# Minibinder replacements against a HigB family toxin

The target is a type II toxin-antitoxin system HigB family toxin from Pseudomonadota.

Target sequence: MQAWRKTIEARSFPNFAALKQTFNATDKAGDYYVFDVGGNKYRIVTSIHFNSQQLFIRHVFTHKEYDKWKP

Starting binder sequence: QYIDANGNVDMKVQLPPGASLDKPETIAVILIAIFKIAVLAMKVKKASKKERRALRKQFRSTRKNLNKISGYDYDADFADVEAQIDDLVNQ

Modelled complex:
């Protein structure tokens, strides 16, 4: 099995599309992935490094705080 | 590792190999648990003194569940944040 090929394919589109189906209204903001959680109460701003499988949580915002942070 | 009351976060979390991003159902469950932990940590920092013990209990319960569903030991990943929570509970 070519593990690096599966990892590259998982990084590109299928995993993000599936994440978007699971996390309704998930957005990309530049290099950040933004998730709606808690019944739309919170926006979680993350950096996801697929090749090292690391998740960096950068902000936990309310909807209003996120709107101020991102145009 | 850090979370403040203003929602600024410096938190690195390892995604386990068994939860590969090509298996979206597994990843979604793990991410939901991780994000709930981050929200709980922020809630502790905003909470009154009498609410903090209950929030810490929820934080610990969610982390234990995350360890179970992921098959990975996240105790180290959240150790600094849990120490900050413990300090706030003991004020």
């Amino acid at each position: 099995m070519q593990a690096w090929r599966k990892t590259i394919e998982a990084r590109s589109f299928p995993n993000f599309a599936a994440l978007k189906q699971t996390f309704n209204a998930t957005d990309k903001a530049g290099d950040y992935y933004v998730f709606d959680v808690g019944g739309n109460k919170y926006r979680i701003v993350t950096s996801i490094h697929f090749n090292s499988q690391q998740l960096f949580i950068r902000h936990v915002f309310t909807h209003k705080e996120y709107d101020k942070w991102k145009p | 590792q850090y979370i403040d009351a203003n929602g600024n976060v410096d938190m690195k979390v390892q995604l386990p190999p068994g939860a590969s991003l090509d298996k979206p159902e597994t990843i979604a469950v793990i991410l939901i648990a991780i994000f709930k932990i981050a929200v709980l940590a922020m809630k502790v920092k905003k909470a009154s003194k009498k609410e903090r013990r209950a929030l810490r209990k929820q934080f610990r319960s969610t982390r234990k569940n995350l360890n179970k569903i992921s098959g990975y030991d996240y105790d180290a990943d959240f150790a600094d944040v849990e120490a900050q929570i413990d300090d706030l509970v003991n004020q």

Every structure and outcome described here is a model's prediction, and none comes from an experiment.

## Step 1: Met11→Pro and Asp77→Glu

Predicted binding verdict, Met11→Pro and Asp77→Glu in the binder: greatly worsened. The variant cannot be placed reliably on the target. Met11, in the binder's strand, rests against target Ile57 and hydrogen-bonds to it through the backbone, while Asp77 in helix 3 has no lasting contact. Proline lacks an amide hydrogen and plausibly breaks the strand pairing. The starting design remains the incumbent.

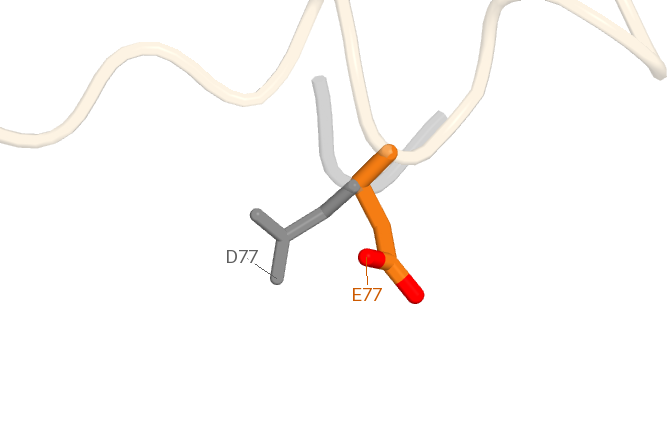
Asp77→Glu on the incumbent's pose, with the old side chain gray, the new one orange and no target residue (blue in the close-ups) near enough to draw. Each close-up shows one of several predicted models, with close polar atoms joined by dashes; the text follows the consensus of the predictions, so the two can differ.

## Step 2: Asp22→Ser and Tyr72→Ile

After Asp22→Ser and Tyr72→Ile, the binder is predicted to show parity in affinity with the incumbent. Neither loop position engages the target consistently, before or after, which fits the lack of change. Neither replacement is kept.

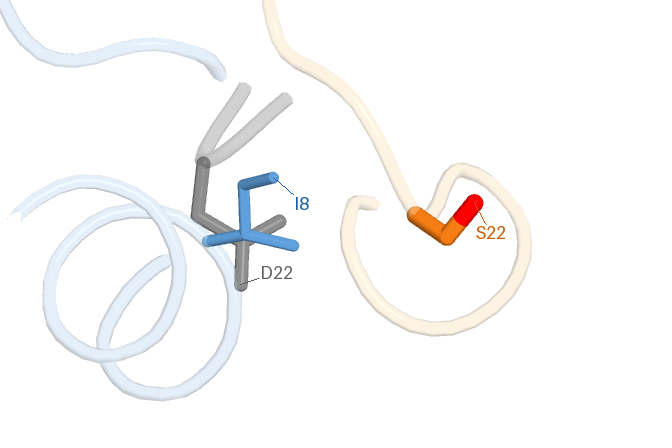
Asp22→Ser, shown with target Ile8.

## Step 3: Val9→Leu and Val13→Ser

If Val9→Leu and Val13→Ser are introduced, the predicted verdict for binding is severe impairment. No dependable complex emerges. In the incumbent, binder Val9 lies along target Ile57 through Val60 and bonds to the backbone of Arg58, while binder Val13 pairs with and leans on target Leu55. Serine gives up valine's nonpolar surface and strand preference, and leucine may fit differently. Either could be responsible, and both are dropped.

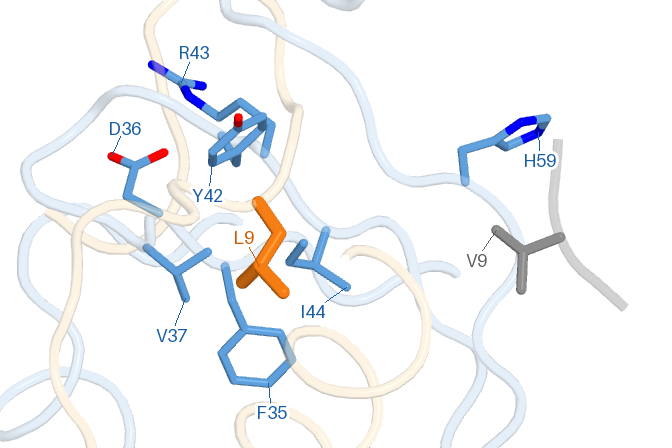
Val9→Leu on the incumbent's pose, with target residues including Val37, Tyr42, Ile44 and His59.

## Step 4: Ile27→Leu and Ile69→Lys

The pair Ile27→Leu and Ile69→Lys is a predicted gain for binding. In helix 1, Ile27 has no stable contact, whereas Leu27 reaches target Leu19 and Phe50. Position 69 in helix 2 stays unengaged. Binder Lys12 also gains contact with target Gln54, binder Leu15 meets target Phe50, and the backbone of binder Pro16 bonds to target Gln53.

Leucine suits a helix, and its more distant branch point may help it reach this nonpolar patch, though the replacements are not tested separately. Both enter the new incumbent.

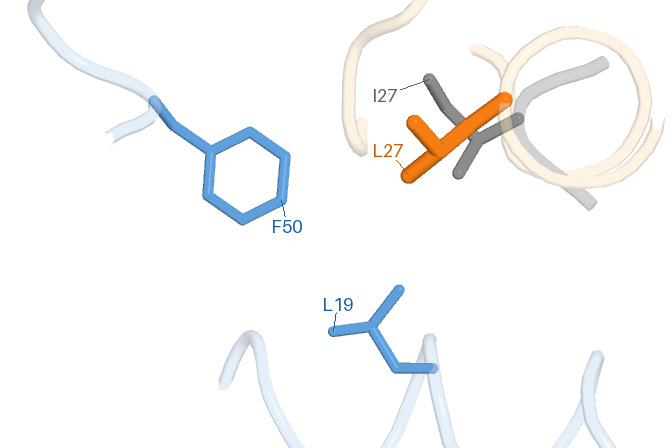
Ile27→Leu, with target Leu19 and Phe50.

## Step 5: Glu25→Pro and Tyr74→Phe

Predicted binding verdict, Glu25→Pro and Tyr74→Phe in the binder: worsened. Neither helical position holds the target in either design. Yet binder Leu15 loses target Phe50 and Leu55, and the backbone of binder Ala19 loses its bond to target Gln53. Proline near the start of helix 1 may alter the preceding loop, an indirect explanation at best. The incumbent stands.

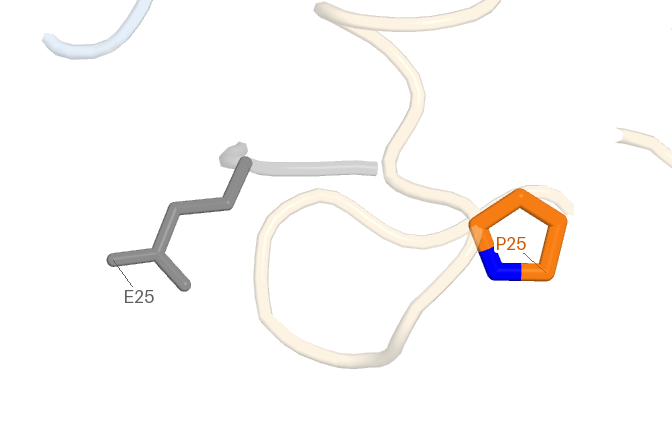
Glu25→Pro, with no target residue close enough to draw.

## Step 6: Tyr2→Phe and Asp22→Ser

After Tyr2→Phe and Asp22→Ser, the binder is expected to show a loss in affinity relative to the incumbent. Both loop positions remain without regular contacts. Nearby, binder Leu15, Ala19 and Leu21 let go of target Phe50, Gln53 and Asn15, respectively. The contacts do not reveal how either replacement causes this, and the pair is discarded.

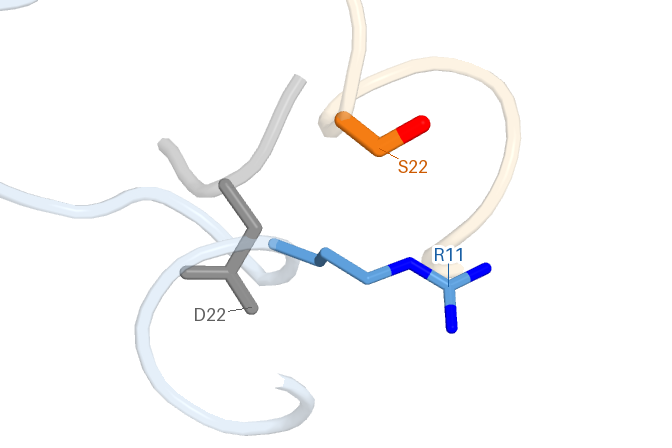
Asp22→Ser, shown with target Arg11.

## Step 7: Ile3→Val and Asp22→Ser

If Ile3→Val and Asp22→Ser are introduced, the computed verdict for binding is impairment. Position 3 stays unengaged, and Ser22 only grazes target Arg11. Binder Gln14 gains a hydrogen bond to the backbone of target Ser52, but the same loop contacts disappear as in step 6. The shared serine may disturb that loop in this background, although it also appears in the neutral pair of step 2. The incumbent is unchanged.

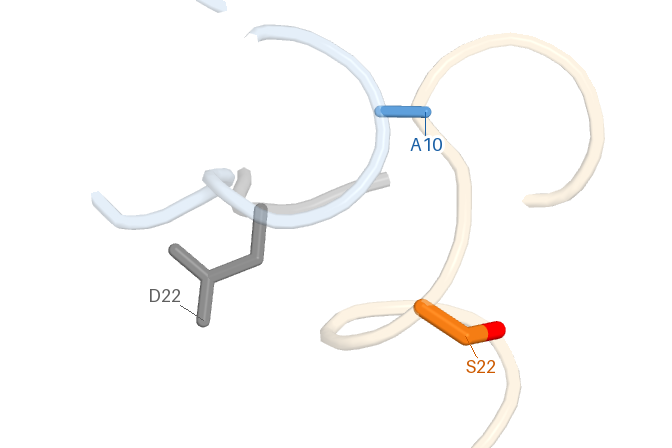
Asp22→Ser, shown with target Ala10.

## Step 8: Val9→Pro and Val13→Thr

The pair Val9→Pro and Val13→Thr is a large predicted loss for binding. The variant has no trustworthy placement. Pro9 cannot donate a backbone hydrogen bond, which may undo the pairing with target Arg58. Thr13 retains valine's shape but brings a hydroxyl toward target Leu55. As in step 3, both valines change together, so blame cannot be divided. Neither replacement is retained.

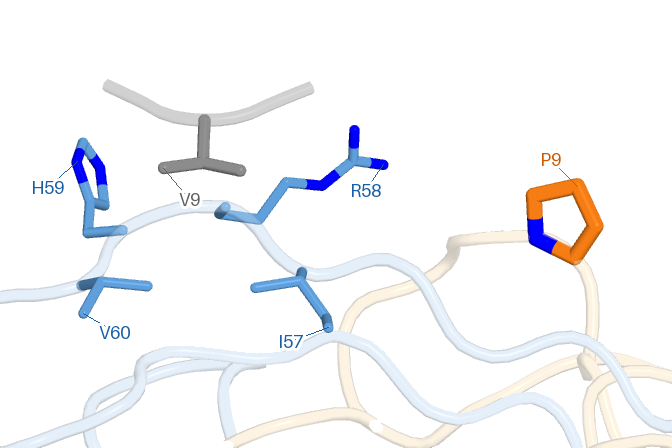
Val9→Pro on the incumbent's pose, with target Ile57, Arg58, His59 and Val60.

## Step 9: Gly7→Pro and Lys46→Arg

Predicted binding verdict, Gly7→Pro and Lys46→Arg in the binder: steady. Pro7 gives up glycine's backbone bond with target Val60, while Arg46, also in a loop, preserves lysine's salt bridge with target Glu65. Binder Gln14 gains a bond to target Ser52, binder Leu15 leaves target Phe50, and binder Pro16 and Ala19 release target Gln53. These losses appear tolerable here, so the Phe50 contact alone is unlikely to explain the earlier declines. The incumbent stays.

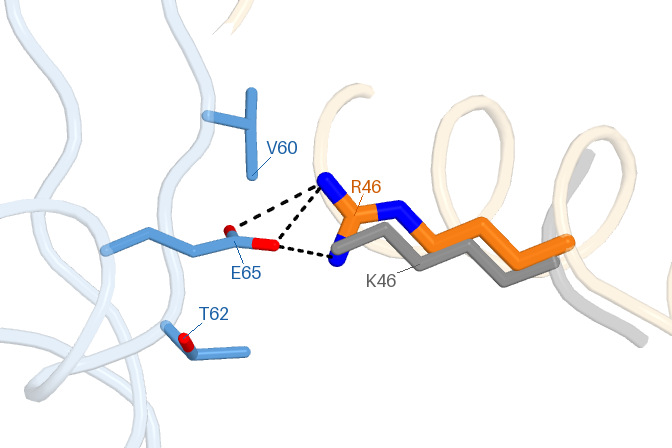
Lys46→Arg, with target Val60, Thr62 and Glu65.

## Step 10: Val13→Phe and Lys46→His

After Val13→Phe and Lys46→His, the binder shows a predicted loss in affinity relative to the incumbent. Phe13 keeps the backbone pairing and side-chain contact with target Leu55 and extends to target Ile57. Among other changes, binder Leu31 gains target Leu55 and binder Leu15 loses target Phe50.

His46, shorter than lysine and usually uncharged, forfeits the salt bridge with target Glu65. That is a plausible cost, since arginine preserves the bridge in step 9, but the bulk of Phe13 may also matter. Both are dropped.

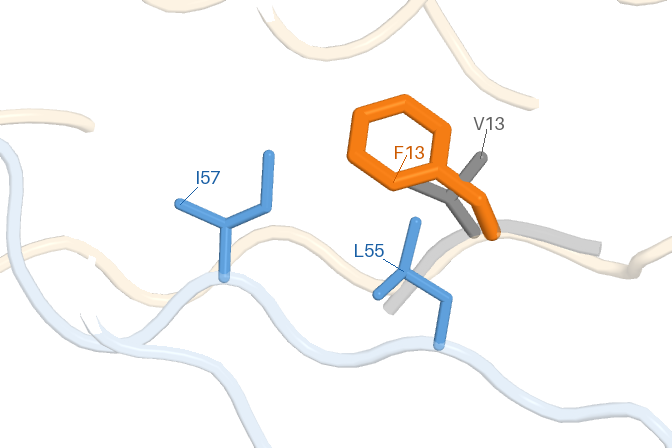
Val13→Phe, with target Leu55 and Ile57.

## Step 11: Leu15→Asp and Ala28→Gly

If Leu15→Asp and Ala28→Gly are introduced, the modelled verdict for binding is severe impairment. The binder finds no convincing position. Leu15, just beyond its strand, normally nestles among target Phe50, Gln53 and Leu55 and bonds to the Gln53 backbone. Binder Ala28 meets target Thr22. Aspartate would put a charge in a largely nonpolar site, while glycine removes a methyl group and may loosen helix 1. The incumbent remains.

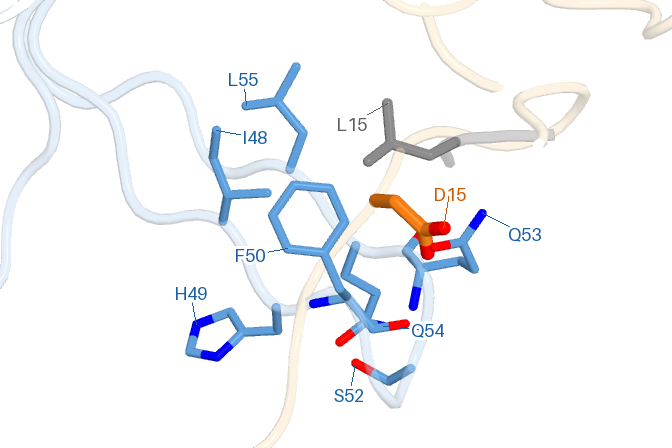
Leu15→Asp on the incumbent's pose, with target residues including Phe50, Gln53 and Leu55.

## Step 12: Val9→Tyr and Pro24→Ala

The pair Val9→Tyr and Pro24→Ala is a predicted loss for binding. Tyr9 keeps the backbone bond with target Arg58 and contacts with target Ile57 and Val60, but exchanges contact with His59 for the Arg58 residue. Ala24 in helix 1 newly touches target Asn15. The contacts offer no clear cause, and the pair is rejected. Because a large ring at position 9 still permits a complex, size there seems insufficient to explain step 3.

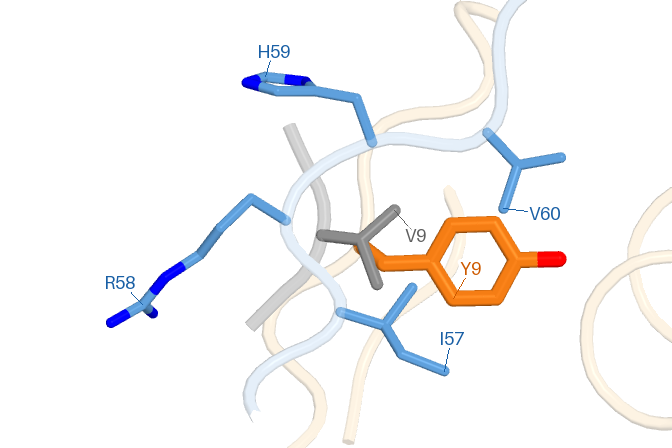
Val9→Tyr, with target Ile57, Arg58, His59 and Val60.

## Step 13: Lys12→Pro and Glu25→Ala

Predicted binding verdict, Lys12→Pro and Glu25→Ala in the binder: worsened. Lys12 spans target Gln54 and Phe56, whereas Pro12 retains only Phe56. Position 25 remains unengaged. Binder Phe35 gains target Leu55, but binder Leu15 and Leu27 lose target Phe50, and binder Ala19 loses target Gln53. Unlike its strand neighbors, Lys12 makes no backbone bond to the target, which may explain why the complex survives proline here. Neither replacement is kept.

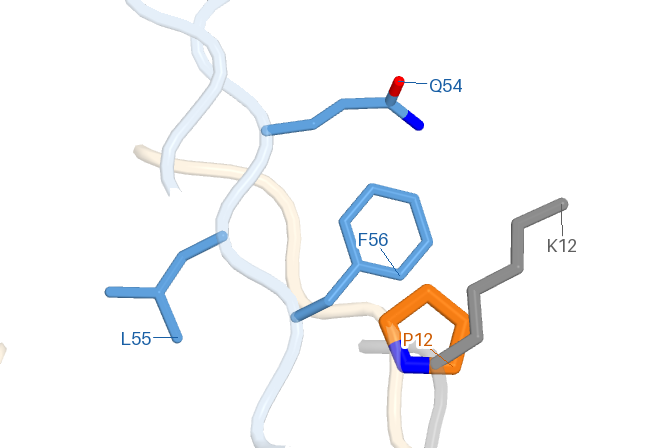
Lys12→Pro, with target Gln54, Leu55 and Phe56.

## Step 14: Asp22→Ser and Ile37→Ala

After Asp22→Ser and Ile37→Ala, the binder is predicted to show a large gain in affinity over the incumbent. It settles into a different position. Ala37 in helix 1 meets target Ile44, where isoleucine has no stable contact, and Ser22 just brushes target Ala18.

Binder Ile3 gains target Val60, binder Leu15 trades target Phe50 for Gln54, and binder Gly18 replaces Pro16 in bonding to target Gln53. The salt bridge from binder Asp10 to target Arg58 disappears.

A smaller side chain at position 37 may let the helix sit more snugly. Ser22 accompanies no gain in its earlier pairings, which points toward Ala37 without isolating it. Both enter the new incumbent.

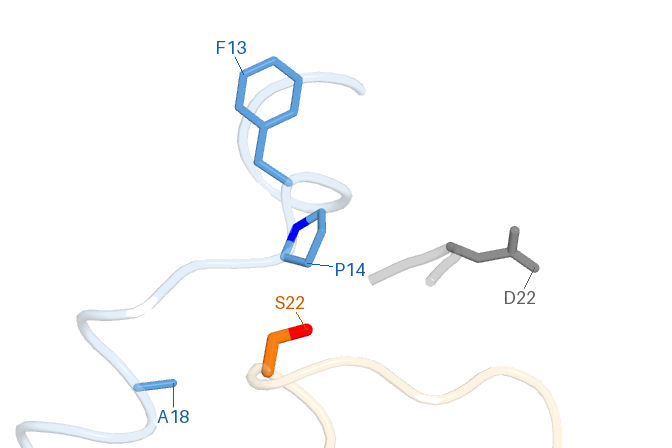
Asp22→Ser, with target Phe13, Pro14 and Ala18.

## Step 15: Asn8→Ser and Thr62→Tyr

If Asn8→Ser and Thr62→Tyr are introduced, the predicted verdict for binding is impairment. The shorter Ser8 loses asparagine's hydrogen bond to target His59. In helix 2, Tyr62 keeps contact with target Phe23 and adds hydrogen bonds to target Asn24 and the Ala25 backbone.

Other contacts rearrange: binder Leu55 and Gln58 gain target Val37, while binder Leu27, Ile30 and Ala38 lose target Leu19, Leu55 and Val37, respectively. The new hydrogen bonds may not repay the disturbed packing of helix 1. The incumbent stands.

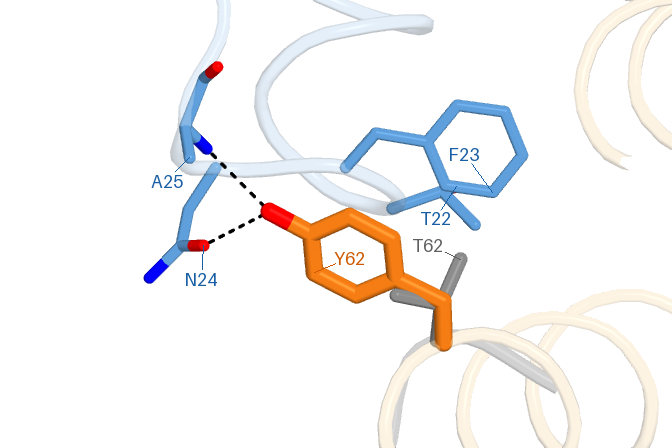
Thr62→Tyr, with target Thr22, Phe23, Asn24 and Ala25.

## Step 16: Gln14→Asn and Lys23→Asp

The pair Gln14→Asn and Lys23→Asp is a large predicted loss for binding. Asn14, a methylene shorter, loses the hydrogen bond to the backbone of target Gln53. Loop position 23 reverses charge without engaging the target. The binder moves, regaining the salt bridge to target Arg58 but surrendering the step 14 contacts of its Ile3, Leu15 and Gly18. Glutamine's reach may matter, though the charge reversal could contribute. Both are discarded.

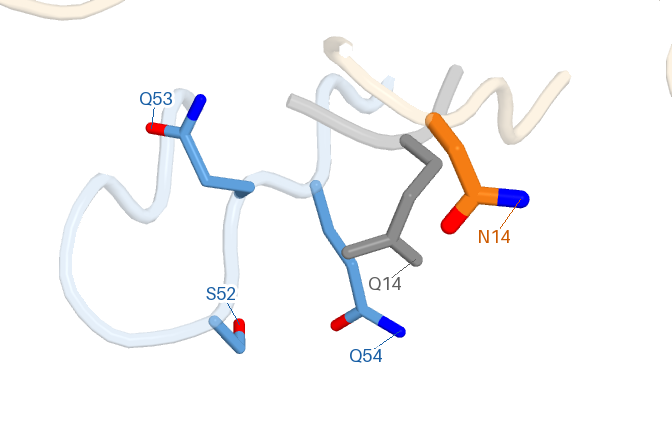
Gln14→Asn, with target Ser52, Gln53 and Gln54.

## Step 17: Leu15→Gln and Leu27→Met

Predicted binding verdict, Leu15→Gln and Leu27→Met in the binder: worsened. Gln15 loses leucine's hold on target Gln53, Gln54 and Leu55, including the backbone bond. Met27 keeps target Leu19 and adds Pro14 and Ala18. The binder repositions, gaining contacts around target Pro14 while its Ile3, Val9 and Gln14 lose contacts along the target's strands. Together with step 11, this suggests that position 15 prefers a nonpolar side chain. The incumbent is retained.

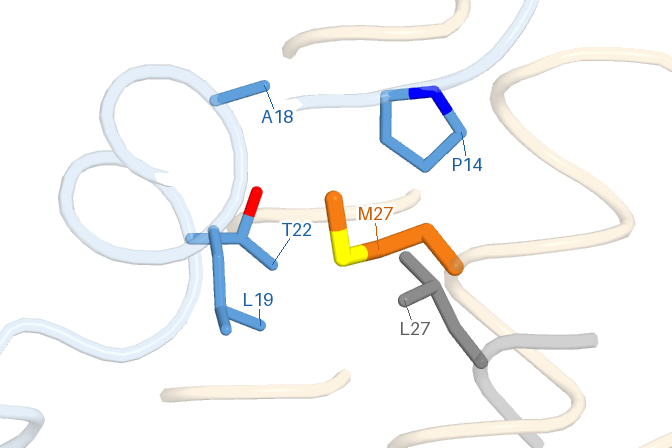
Leu27→Met, with target Pro14, Ala18, Leu19 and Thr22.

## Step 18: Ala38→Val and Lys69→Val

After Ala38→Val and Lys69→Val, the binder is expected to show a large loss in affinity relative to the incumbent. Ala38 rests on target Val37, whereas Val38 meets target Ile57 in an altered arrangement. Val69 loses the contact that Lys69 by now makes with target Gln21.

Backbone bonds form around target Gln53, but binder Ile3 and Val9 lose target Val60, and binder Met11 loses its packing against target Ile57. Valine may crowd the interface at position 38, and it suits helices less well than either original residue. Neither replacement is kept.

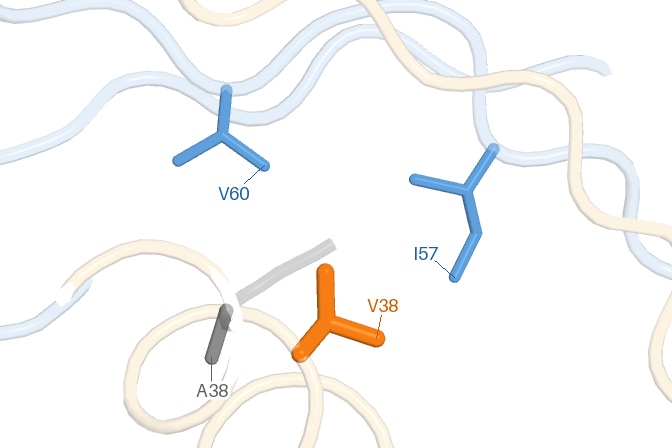
Ala38→Val, with target Ile57 and Val60.

## The final design

The best design overall comes from step 14 and carries Asp22→Ser, Ile27→Leu, Ile37→Ala and Ile69→Lys. It is predicted to bind far better than the start, with a confidently modelled interface.

Final binder sequence: QYIDANGNVDMKVQLPPGASLSKPETLAVILIAIFKAAVLAMKVKKASKKERRALRKQFRSTRKNLNKKSGYDYDADFADVEAQIDDLVNQ

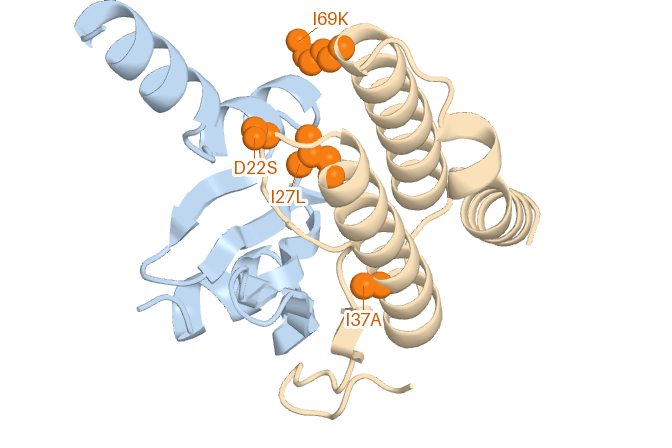
The final complex, with the target pale blue, the binder pale orange and the side chains that differ from the start as orange spheres.

## What this target wants from a binder

The predictions favor an extended binder segment paired with the target's backbone, through binder Val9, Met11, Val13 and Leu15 opposite target Arg58, Ile57, Leu55 and Gln53. Nonpolar side chains suit these positions. Long polar side chains at binder positions 8 and 14 reach target His59 and Gln53.

They also favor a hydrophobic, closely fitted helix 1. Binder Leu27 meets target Leu19, binder Leu31 and Phe35 meet target Phe23, and small alanines at binder positions 37 and 38 meet target Ile44 and Val37. Binder Met42 covers target Tyr42, and binder Lys45 supplies a positive charge for target Glu65. Helix 2 adds contacts along target Gln21 to Phe23 through binder Gln58, Thr62, Asn65, Leu66 and Lys69.

With the caution that every replacement is tested in a pair, the predictions argue against proline at binder positions 9, 11 and 12, polar side chains at 13 and 15, shorter ones at 8 and 14, and branched bulk at 37 and 38. They give little reason to add peripheral contacts at the expense of strand pairing or helix packing.